Researcher: The surface our binder covers is a largely greasy face of a reverse transcriptase (from a 50 kb inversion clade), built from strands and edged by loops and helices that carry charge. The sequence may be a single domain of the protein. The binder is an 84-residue minibinder. These are the starting sequences.

Target: MTDLGNLSYFLGMEFTHTSAGLLMHQSKYAKELLKRFNMSSCNPVSNQVETNLKLTCDEDGESVDATKFKQIVGSLRFLCNTRPDLIFGLGLVSRFMCNPKKSHMLAAKRLLRYVQGTTDYGVLFPTKSQKS
Binder: QSRPERIPINPGSPAMRLRVIANTARMMQKKGLGSKEDRKAFAKALKLASKSPDDKTDKDWKEVNRLFDIIADILIDFVDKKEQ

A model of the two together, with the target as the first chain:
Amino acid sequence: MTDLGNLSYFLGMEFTHTSAGLLMHQSKYAKELLKRFNMSSCNPVSNQVETNLKLTCDEDGESVDATKFKQIVGSLRFLCNTRPDLIFGLGLVSRFMCNPKKSHMLAAKRLLRYVQGTTDYGVLFPTKSQKS
Amino acid sequence: QSRPERIPINPGSPAMRLRVIANTARMMQKKGLGSKEDRKAFAKALKLASKSPDDKTDKDWKEVNRLFDIIADILIDFVDKKEQ
């Protein structure tokens, strides 16, 4: 089967041949991830981290469901394979996996809002030719 | 129905390129994929990724760019083989 725009699926990622090279992306996974966490219809944001945000341990803050927090972080970590733009923000929230607070959950959900506005994003591997 | 026309479609910095190829290398090694030569390239990328950004030299960053091209070719070849 020959690809004229054909999508190949490998390592849980999608590959699309373009005129500029091979696009590695996870658009389907990103949409399913948003659906899983009820964020498919959220208001998107244009940046991963709020300006001047400083996350602390928030010792006095309200604790949240650590299982859900870990699920969000884990799902986003897999998306980082095609979304290096998420790595910094995910790194910030990942520090609080043991005892997440409401402030940490809000930051993780902001990353989901950024993903909602950018489900088409991926990594382009520019190539001069395809060996066939 | 998404279109592959948005950024960051082309990782523009060596730091971003290293993160991409280190993740790709890690996934391929975990699945036991790639030739012995391919796995040497994966190991080099992972070694560079483990080094603190502050400890990386200009030579290290040039090596990241070289490995990006090499690992991209490995991945493209592997995807093409799956299409056969």
């Amino acid at each position: 089967m020959t690809d004229l725009g054909n999508l190949s699926y490998f390592l849980g990622m999608e590959f699309t041949h373009t005129s500029a090279g091979l696009l590695m992306h996870q658009s389907k996974y990103a949409k399913e991830l948003l659906k899983r966490f009820n964020m498919s219809s959220c208001n998107p944001v244009s940046n991963q981290v709020e300006t001047n945000l400083k996350l602390t341990c928030d010792e006095d803050g309200e604790s949240v469901d650590a299982t859900k927090f870990k699920q969000i972080v884990g799902s986003l970590r897999f998306l980082c394979n095609t979304r290096p733009d998420l790595i910094f923000g995910l790194g910030l929230v990942s520090r609080f996996m043991c005892n997440p607070k409401k402030s940490h959950m809000l930051a993780a959900k902001r990353l989901l809002r950024y993903v909602q506005g950018t489900t088409d994003y991926g990594v382009l591997f520019p190539t001069k030719s395809q060996k066939s | 129905q998404s279109r592959p026309e948005r950024i960051p479609i082309n990782p523009g910095s060596p730091a971003m390129r290293l993160r991409v190829i280190a993740n790709t290398a890690r996934m391929m090694q975990k699945k036991g994929l790639g030739s012995k030569e391919d796995r040497k390239a994966f190991a080099k990328a992972l070694k560079l990724a483990s080094k603190s950004p502050d400890d990386k030299t200009d030579k290290d960053w040039k090596e990241v760019n070289r490995l990006f091209d090499i690992i991209a070719d490995i991945l493209i070849d592997f995807v093409d083989k799956k299409e056969q």

What does each part of the binder do there?

Modeller: Target residues Phe10, Phe15, Leu22 and Phe125 form much of the greasy face. The binder's helix 3 lays Phe68, Ala72, Leu75, Ile76 and Val79 across it. Helix 1 brings Val20 towards target Pro84, Val123 and Phe125, and Met27 towards Leu11, Met13 and Asn81. The binder's N-terminal loop runs past target Asp120 and Gly122. All structures and changes in binding here are computed predictions; no experiment has confirmed them.

Researcher: Start with Phe68Tyr. Phe68 is on helix 3, against target Phe125 and Pro126. What does adding a hydroxyl do?

Modeller: This mutant is predicted to leave binding about level, so the parent sequence stays. Tyr68 has only light contact with target Leu124 and Phe125, and Pro126 is lost. The ring remains aromatic, which may be why little changes.

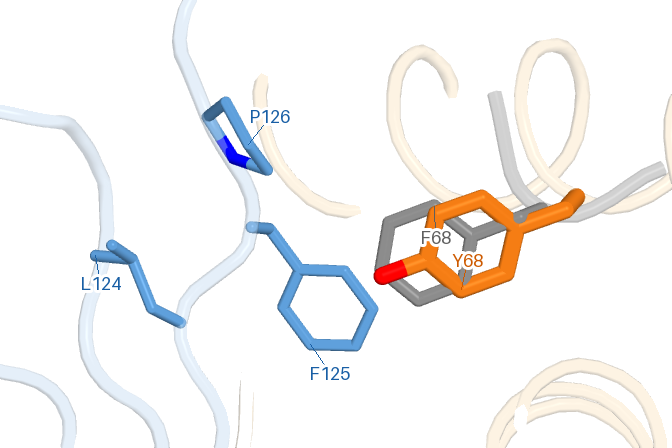
Close-up of Phe68Tyr, with the old side chain in gray, the new one in orange and target residues Leu124, Phe125 and Pro126 in blue. The close-ups each come from a single predicted structure, whose polar contacts are dashed; the discussion ignores those that don't recur across predictions.

Researcher: Next, Asn23Val on helix 1. Asn23 lightly touches target Cys80, Asn81 and Ile87. Does a nonpolar side chain suit that spot?

Modeller: The mutation is expected to help, and it becomes part of the parent sequence. Val23 packs against target Asn81. Val has no polar group to bury, which probably suits this spot better than Asn. Nearby, Met27 trades target Met13 for Phe15, and Leu75 adds Leu22.

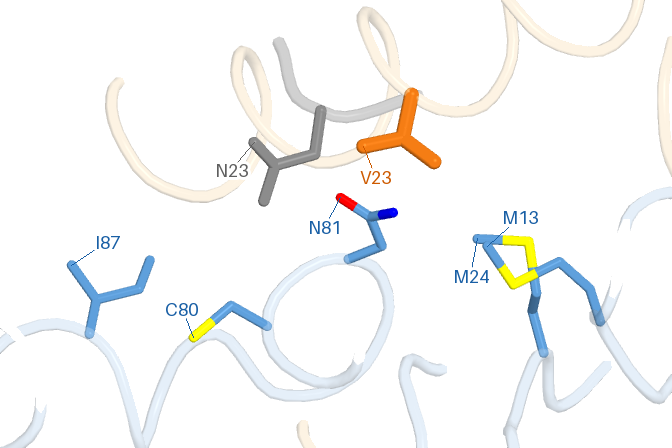
Close-up of Asn23Val beside target residues Met13, Met24, Cys80, Asn81 and Ile87.

Researcher: Phe78, on helix 3, packs against target Phe10. What about the larger ring in Phe78Trp?

Modeller: Binding is predicted to stay about the same, and the mutation isn't kept. Trp78 swaps Phe10 for target Leu7. One greasy contact replaces another, a plausible reason for the even result.

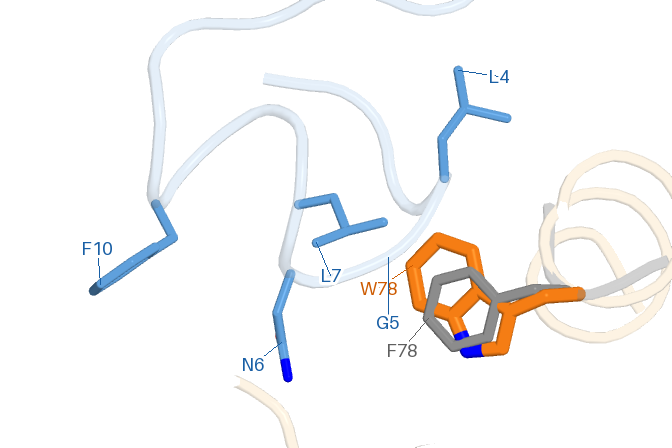
Close-up of Phe78Trp with target residues Leu4, Gly5, Asn6, Leu7 and Phe10.

Researcher: Now Met27Tyr, on helix 1. In the parent sequence, Met27 packs against target Phe10, Leu11 and Phe15. Can a Tyr take over?

Modeller: It is predicted to diminish binding severely, so Met27 stays. The Tyr27 side chain hydrogen-bonds to the backbone of target Leu11 and Gly12 and packs on Leu11 and Met13, but contact with both Phe residues goes. A rigid ring may fit here less well than a flexible chain, and the new hydrogen bonds don't make up for it.

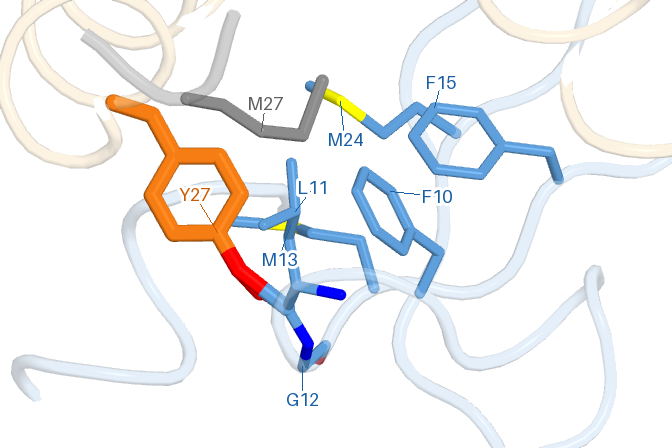
Close-up of Met27Tyr with target residues Phe10, Leu11, Gly12, Met13, Phe15 and Met24.

Researcher: At the very start of the chain, Gln1 has no lasting contact with the target. Does Gln1Leu matter?

Modeller: No clear change in binding is predicted, and the parent sequence stands. Leu1 finds no lasting contact either, which fits the result. Elsewhere, binder Arg6 loses its salt bridge with target Asp120, while Met27 gains Met13.

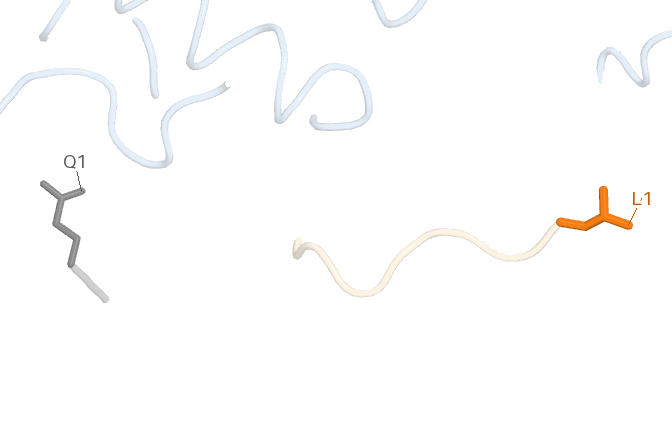
Close-up of Gln1Leu, the old binder laid onto the new pose, with no target residue close enough to be drawn.

Researcher: Gly12 is in the N-terminal loop and also lacks a steady contact. What happens with Gly12Leu?

Modeller: This mutant is predicted to boost binding and becomes the new parent sequence. Leu12 lightly touches target Pro84 and Val123, and the added nonpolar surface may help. The contacts explain it only partly: Val20 gains Pro84, but the backbone of Ile9 loses its hydrogen bond with Leu124, Pro11 loses Val123 and Met27 loses Phe15.

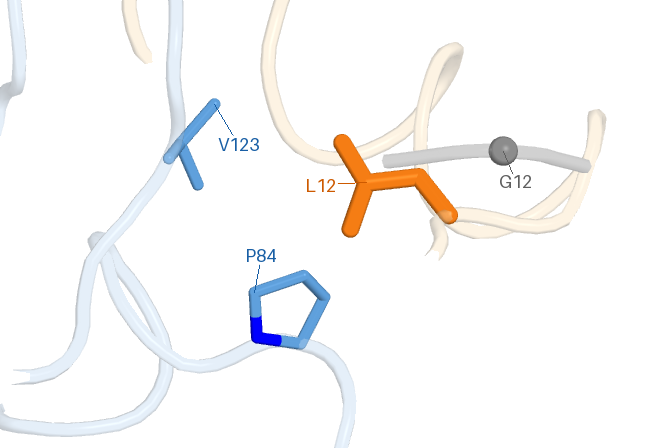
Close-up of Gly12Leu, the old binder laid onto the new pose, with target residues Pro84 and Val123.

Researcher: Glu83, near the end of helix 3, hydrogen-bonds to target His17 in this parent sequence. Is its charge needed, or will Glu83Gln do?

Modeller: Glu83Gln is expected neither to help nor to hurt noticeably, so Glu83 remains. Gln83 keeps the bond to His17 and adds one from its side chain to the backbone of target Asn6. An uncharged amide can still hydrogen-bond, which may be why the swap is tolerated.

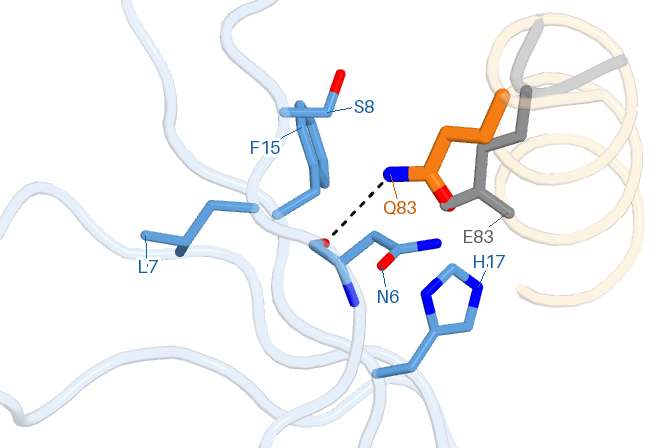
Close-up of Glu83Gln with target residues Asn6, Leu7, Ser8, Phe15 and His17.

Researcher: Back in the N-terminal loop, Asn10 makes no steady contact. Could Asn10Trp reach something?

Modeller: Asn10Trp is expected to hurt, and it is dropped. Trp10 only grazes target Asp85. A large, mostly nonpolar ring gains little from a charged neighbor, which may contribute.

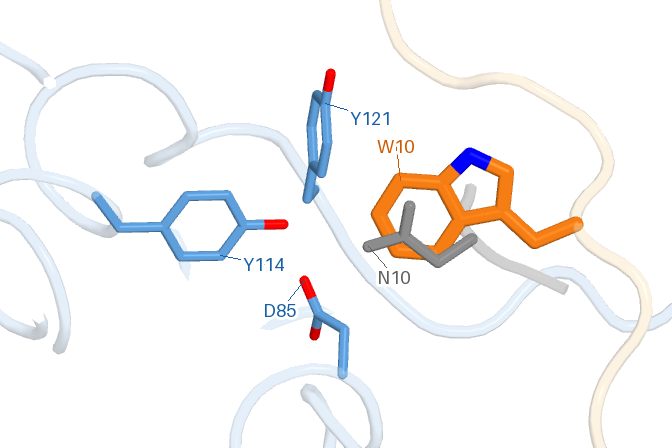
Close-up of Asn10Trp, the old binder laid onto the new pose, with target residues Asp85, Tyr114 and Tyr121.

Researcher: The next mutant combines four mutations: Pro8Lys and Asn10Leu in the loop, and Met16Gln and Met27Lys on helix 1. Pro8 lightly touches target Leu23 and Gly122, Met16 packs on Pro84 and Asp85, and Met27 packs on Leu11 and Met13. How does the set fare?

Modeller: Together they are predicted to boost binding, and all four enter the parent sequence. The backbone of Lys8 now hydrogen-bonds with target Asp120 and Gly122, and its side chain packs on Tyr121. Leu10 packs on Arg83, Asp85 and Tyr121, while its backbone bonds with Gly122. Gln16 keeps Pro84, and Lys27 keeps Leu11 and Met13. Ile7 also gains Leu23, His25 and Asp120. The loop's new contacts are a likely source of the gain, but the individual shares can't be separated.

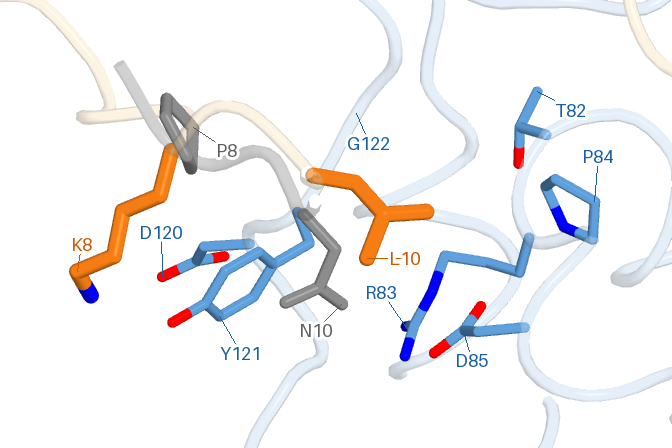
Close-up of Pro8Lys and Asn10Leu with target residues Thr82, Arg83, Pro84, Asp85, Asp120, Tyr121 and Gly122.

Researcher: Leu10Ile only moves a branch on the side chain. Is that enough to matter?

Modeller: Yes, Leu10Ile is predicted to diminish binding, so Leu10 stays. Ile10 keeps every contact of Leu10 and adds packing on Gly122, so its own contacts don't explain the drop. Nearby, however, the backbone of Lys8 loses its bond with target Asp120, and Ile7 loses His25.

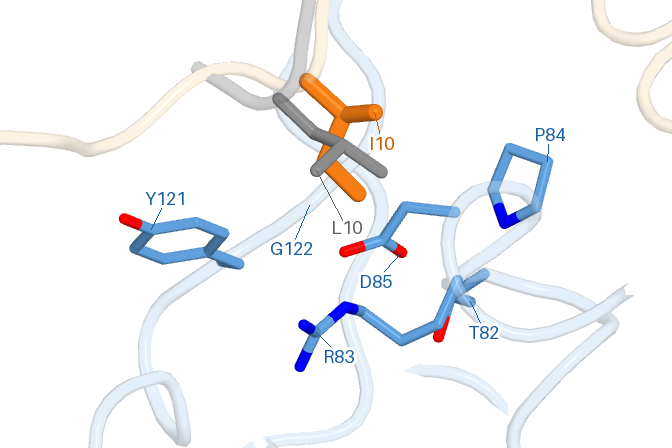
Close-up of Leu10Ile with target residues Thr82, Arg83, Pro84, Asp85, Tyr121 and Gly122.

Researcher: Here is another set of four: Ile9Leu, Leu10Tyr, Gln16Met and Glu83Arg. What becomes of the loop and the end of helix 3?

Modeller: The combination is expected to hurt, and the parent sequence is unchanged. The binder shifts on the target. Leu9 moves from Leu124 to Gly122 and Val123. Tyr10 hydrogen-bonds to Asp85 but loses Arg83, Tyr121 and the backbone bond with Gly122. Met16 still packs on Pro84, while Arg83 of the binder gives up Ser8 for a light touch on Phe10. Lys8 loses both backbone bonds. That loosened loop may matter most, though no single mutation can be blamed.

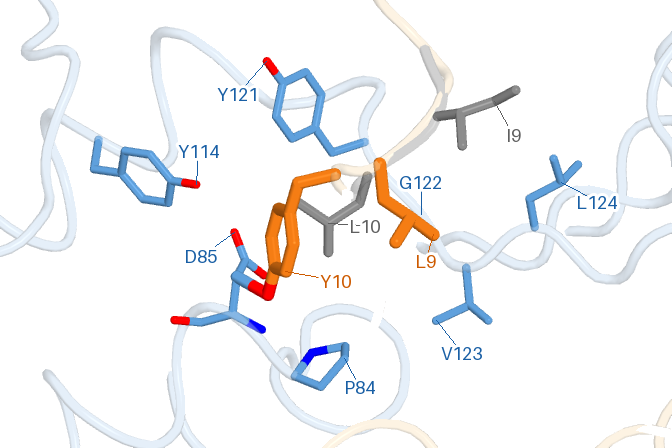
Close-up of Ile9Leu and Leu10Tyr with target residues Pro84, Asp85, Tyr114, Tyr121, Gly122, Val123 and Leu124.

Researcher: Ala72, on helix 3, packs against target Phe125. What if even that small side chain goes, with Ala72Gly?

Modeller: Binding is predicted to hold about steady, and Ala72 is retained. Gly72 barely meets Phe125, and Val20 loses that residue too, but Phe68 gains Val123. Since Ala is small, there may be little to lose.

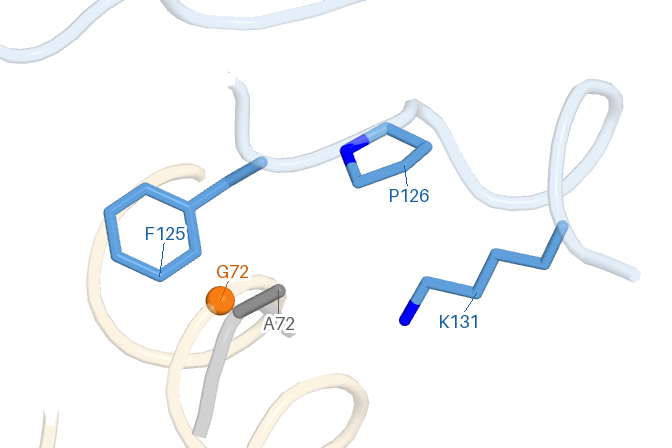
Close-up of Ala72Gly with target residues Phe125, Pro126 and Lys131.

Researcher: Now Gln1Ile, Ile7Val, Leu10Thr and Thr24Trp together. Thr24, on helix 1, lightly touches target Leu11, Met24 and Phe125. Does a Trp there pay off?

Modeller: Not in this company: the mutant is predicted to diminish binding severely and is set aside. Trp24 packs on Phe10, Leu11, Met13, Phe15 and Met24, yet the binder shifts. Val7 keeps only Tyr121, Thr10 has no steady contact, Lys8 loses both backbone bonds, and Ile1 still touches nothing lasting. The lost loop contacts may outweigh Trp24's gains, but the mutations aren't tested separately.

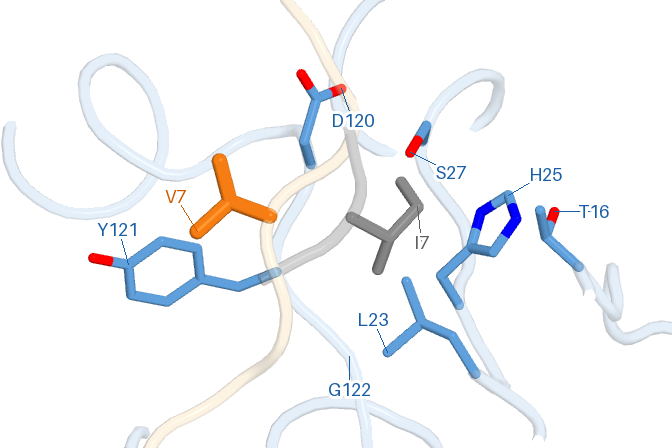
Close-up of Ile7Val with target residues Thr16, Leu23, His25, Ser27, Asp120, Tyr121 and Gly122.

Researcher: Arg6, in the loop, lightly touches target Asp120. Does Arg6Lys change anything?

Modeller: Nothing noticeable is expected, and Arg6 stays. Lys6 touches Asp120 just as lightly, and the positive charge is preserved, which fits the even outcome.

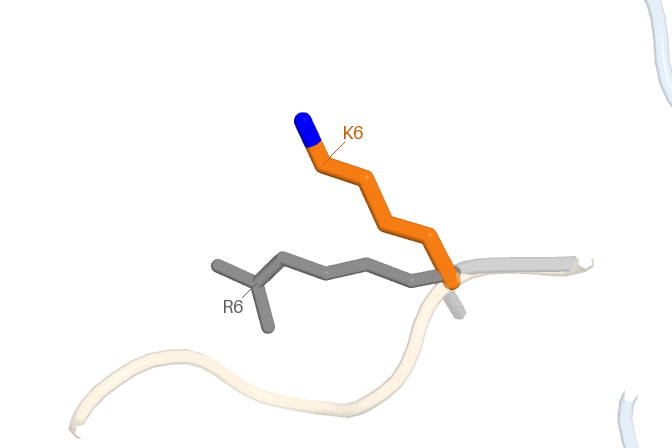
Close-up of Arg6Lys, with no target residue close enough to be drawn.

Researcher: Glu5 hydrogen-bonds to target Ser27 and forms a salt bridge with Lys31, though Asp120 brings a like charge close by. Would the shorter Glu5Asp do?

Modeller: It is predicted to bind about as well as the parent sequence, which is kept. Asp5 loses Ser27 but holds the salt bridge with Lys31, and the retained charge may be what keeps things level. Asp120 is still nearby.

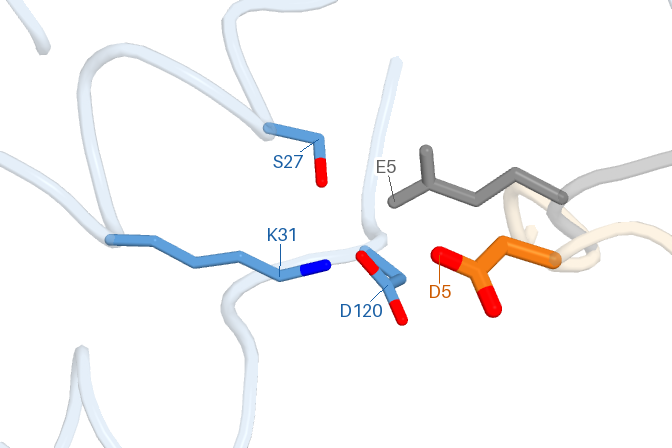
Close-up of Glu5Asp with target residues Ser27, Lys31 and Asp120.

Researcher: Glu83Gln deserves another look in the current parent sequence, where Glu83 hydrogen-bonds to and packs on target Ser8. Does the new setting alter the answer?

Modeller: Again, no real change in binding is predicted, and Glu83 stays. Gln83 keeps the hydrogen bond to Ser8 and adds one from its side chain to the backbone of Asn6. Either side chain can hydrogen-bond here, a likely reason they come out level.

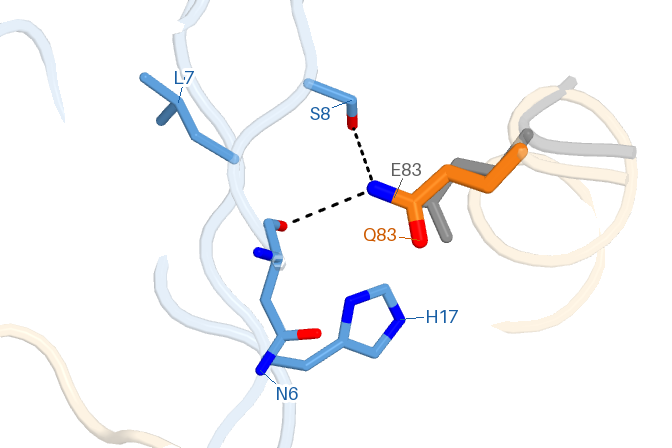
Close-up of Glu83Gln with target residues Asn6, Leu7, Ser8 and His17.

Researcher: Which design is best overall, then?

Modeller: It is the mutant that brought in Pro8Lys, Asn10Leu, Met16Gln and Met27Lys, on top of Asn23Val and Gly12Leu. Its predicted binding is far better than the starting design's, and its modelled interface is confident.

Final binder: QSRPERIKILPLSPAQRLRVIAVTARKMQKKGLGSKEDRKAFAKALKLASKSPDDKTDKDWKEVNRLFDIIADILIDFVDKKEQ

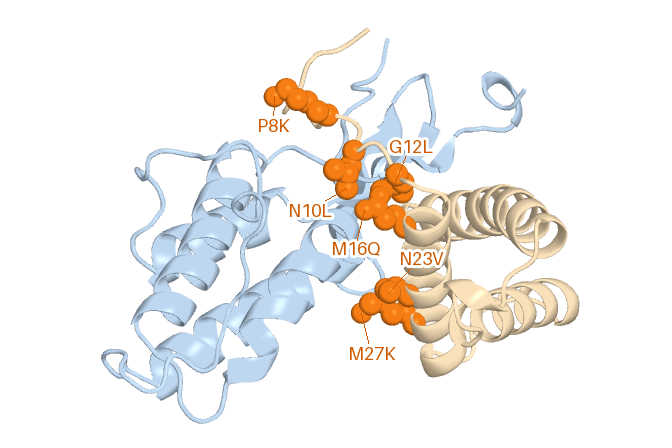
The whole final complex, with the target in pale blue, the binder in pale orange and the side chains that differ from the start as orange spheres.

Researcher: What does this target want from a binder?

Modeller: The predictions favor a greasy helix 3 over target Phe10, Phe15, Leu22 and Phe125, with Leu75 and Val79 at its center, though neither was varied. Around them, positions 68 and 78 accept another aromatic ring, and position 72 accepts Ala or Gly.

On helix 1, they favor nonpolar Val over Asn at position 23. Position 27 works with flexible Met, and with Lys as part of a set, but Tyr there is best avoided.

In the N-terminal loop, Leu is favored over Gly at position 12. At position 10, Leu arrived in a successful set and beats Ile directly. Trp failed there in an earlier parent sequence, and Tyr and Thr appeared only in losing sets. Keeping the backbone of residue 8 paired with target Asp120 and Gly122 looks worthwhile, since the mutants that lose one or both of those bonds all fare worse.

At the rim, a negative charge at position 5 suits target Lys31, a positive one at position 6 is tolerated near Asp120, and Glu or Gln serves at position 83. The broader caution is that new contacts alone don't ensure a better prediction: Tyr27 and Trp24 both gain some, in mutants expected to bind far worse.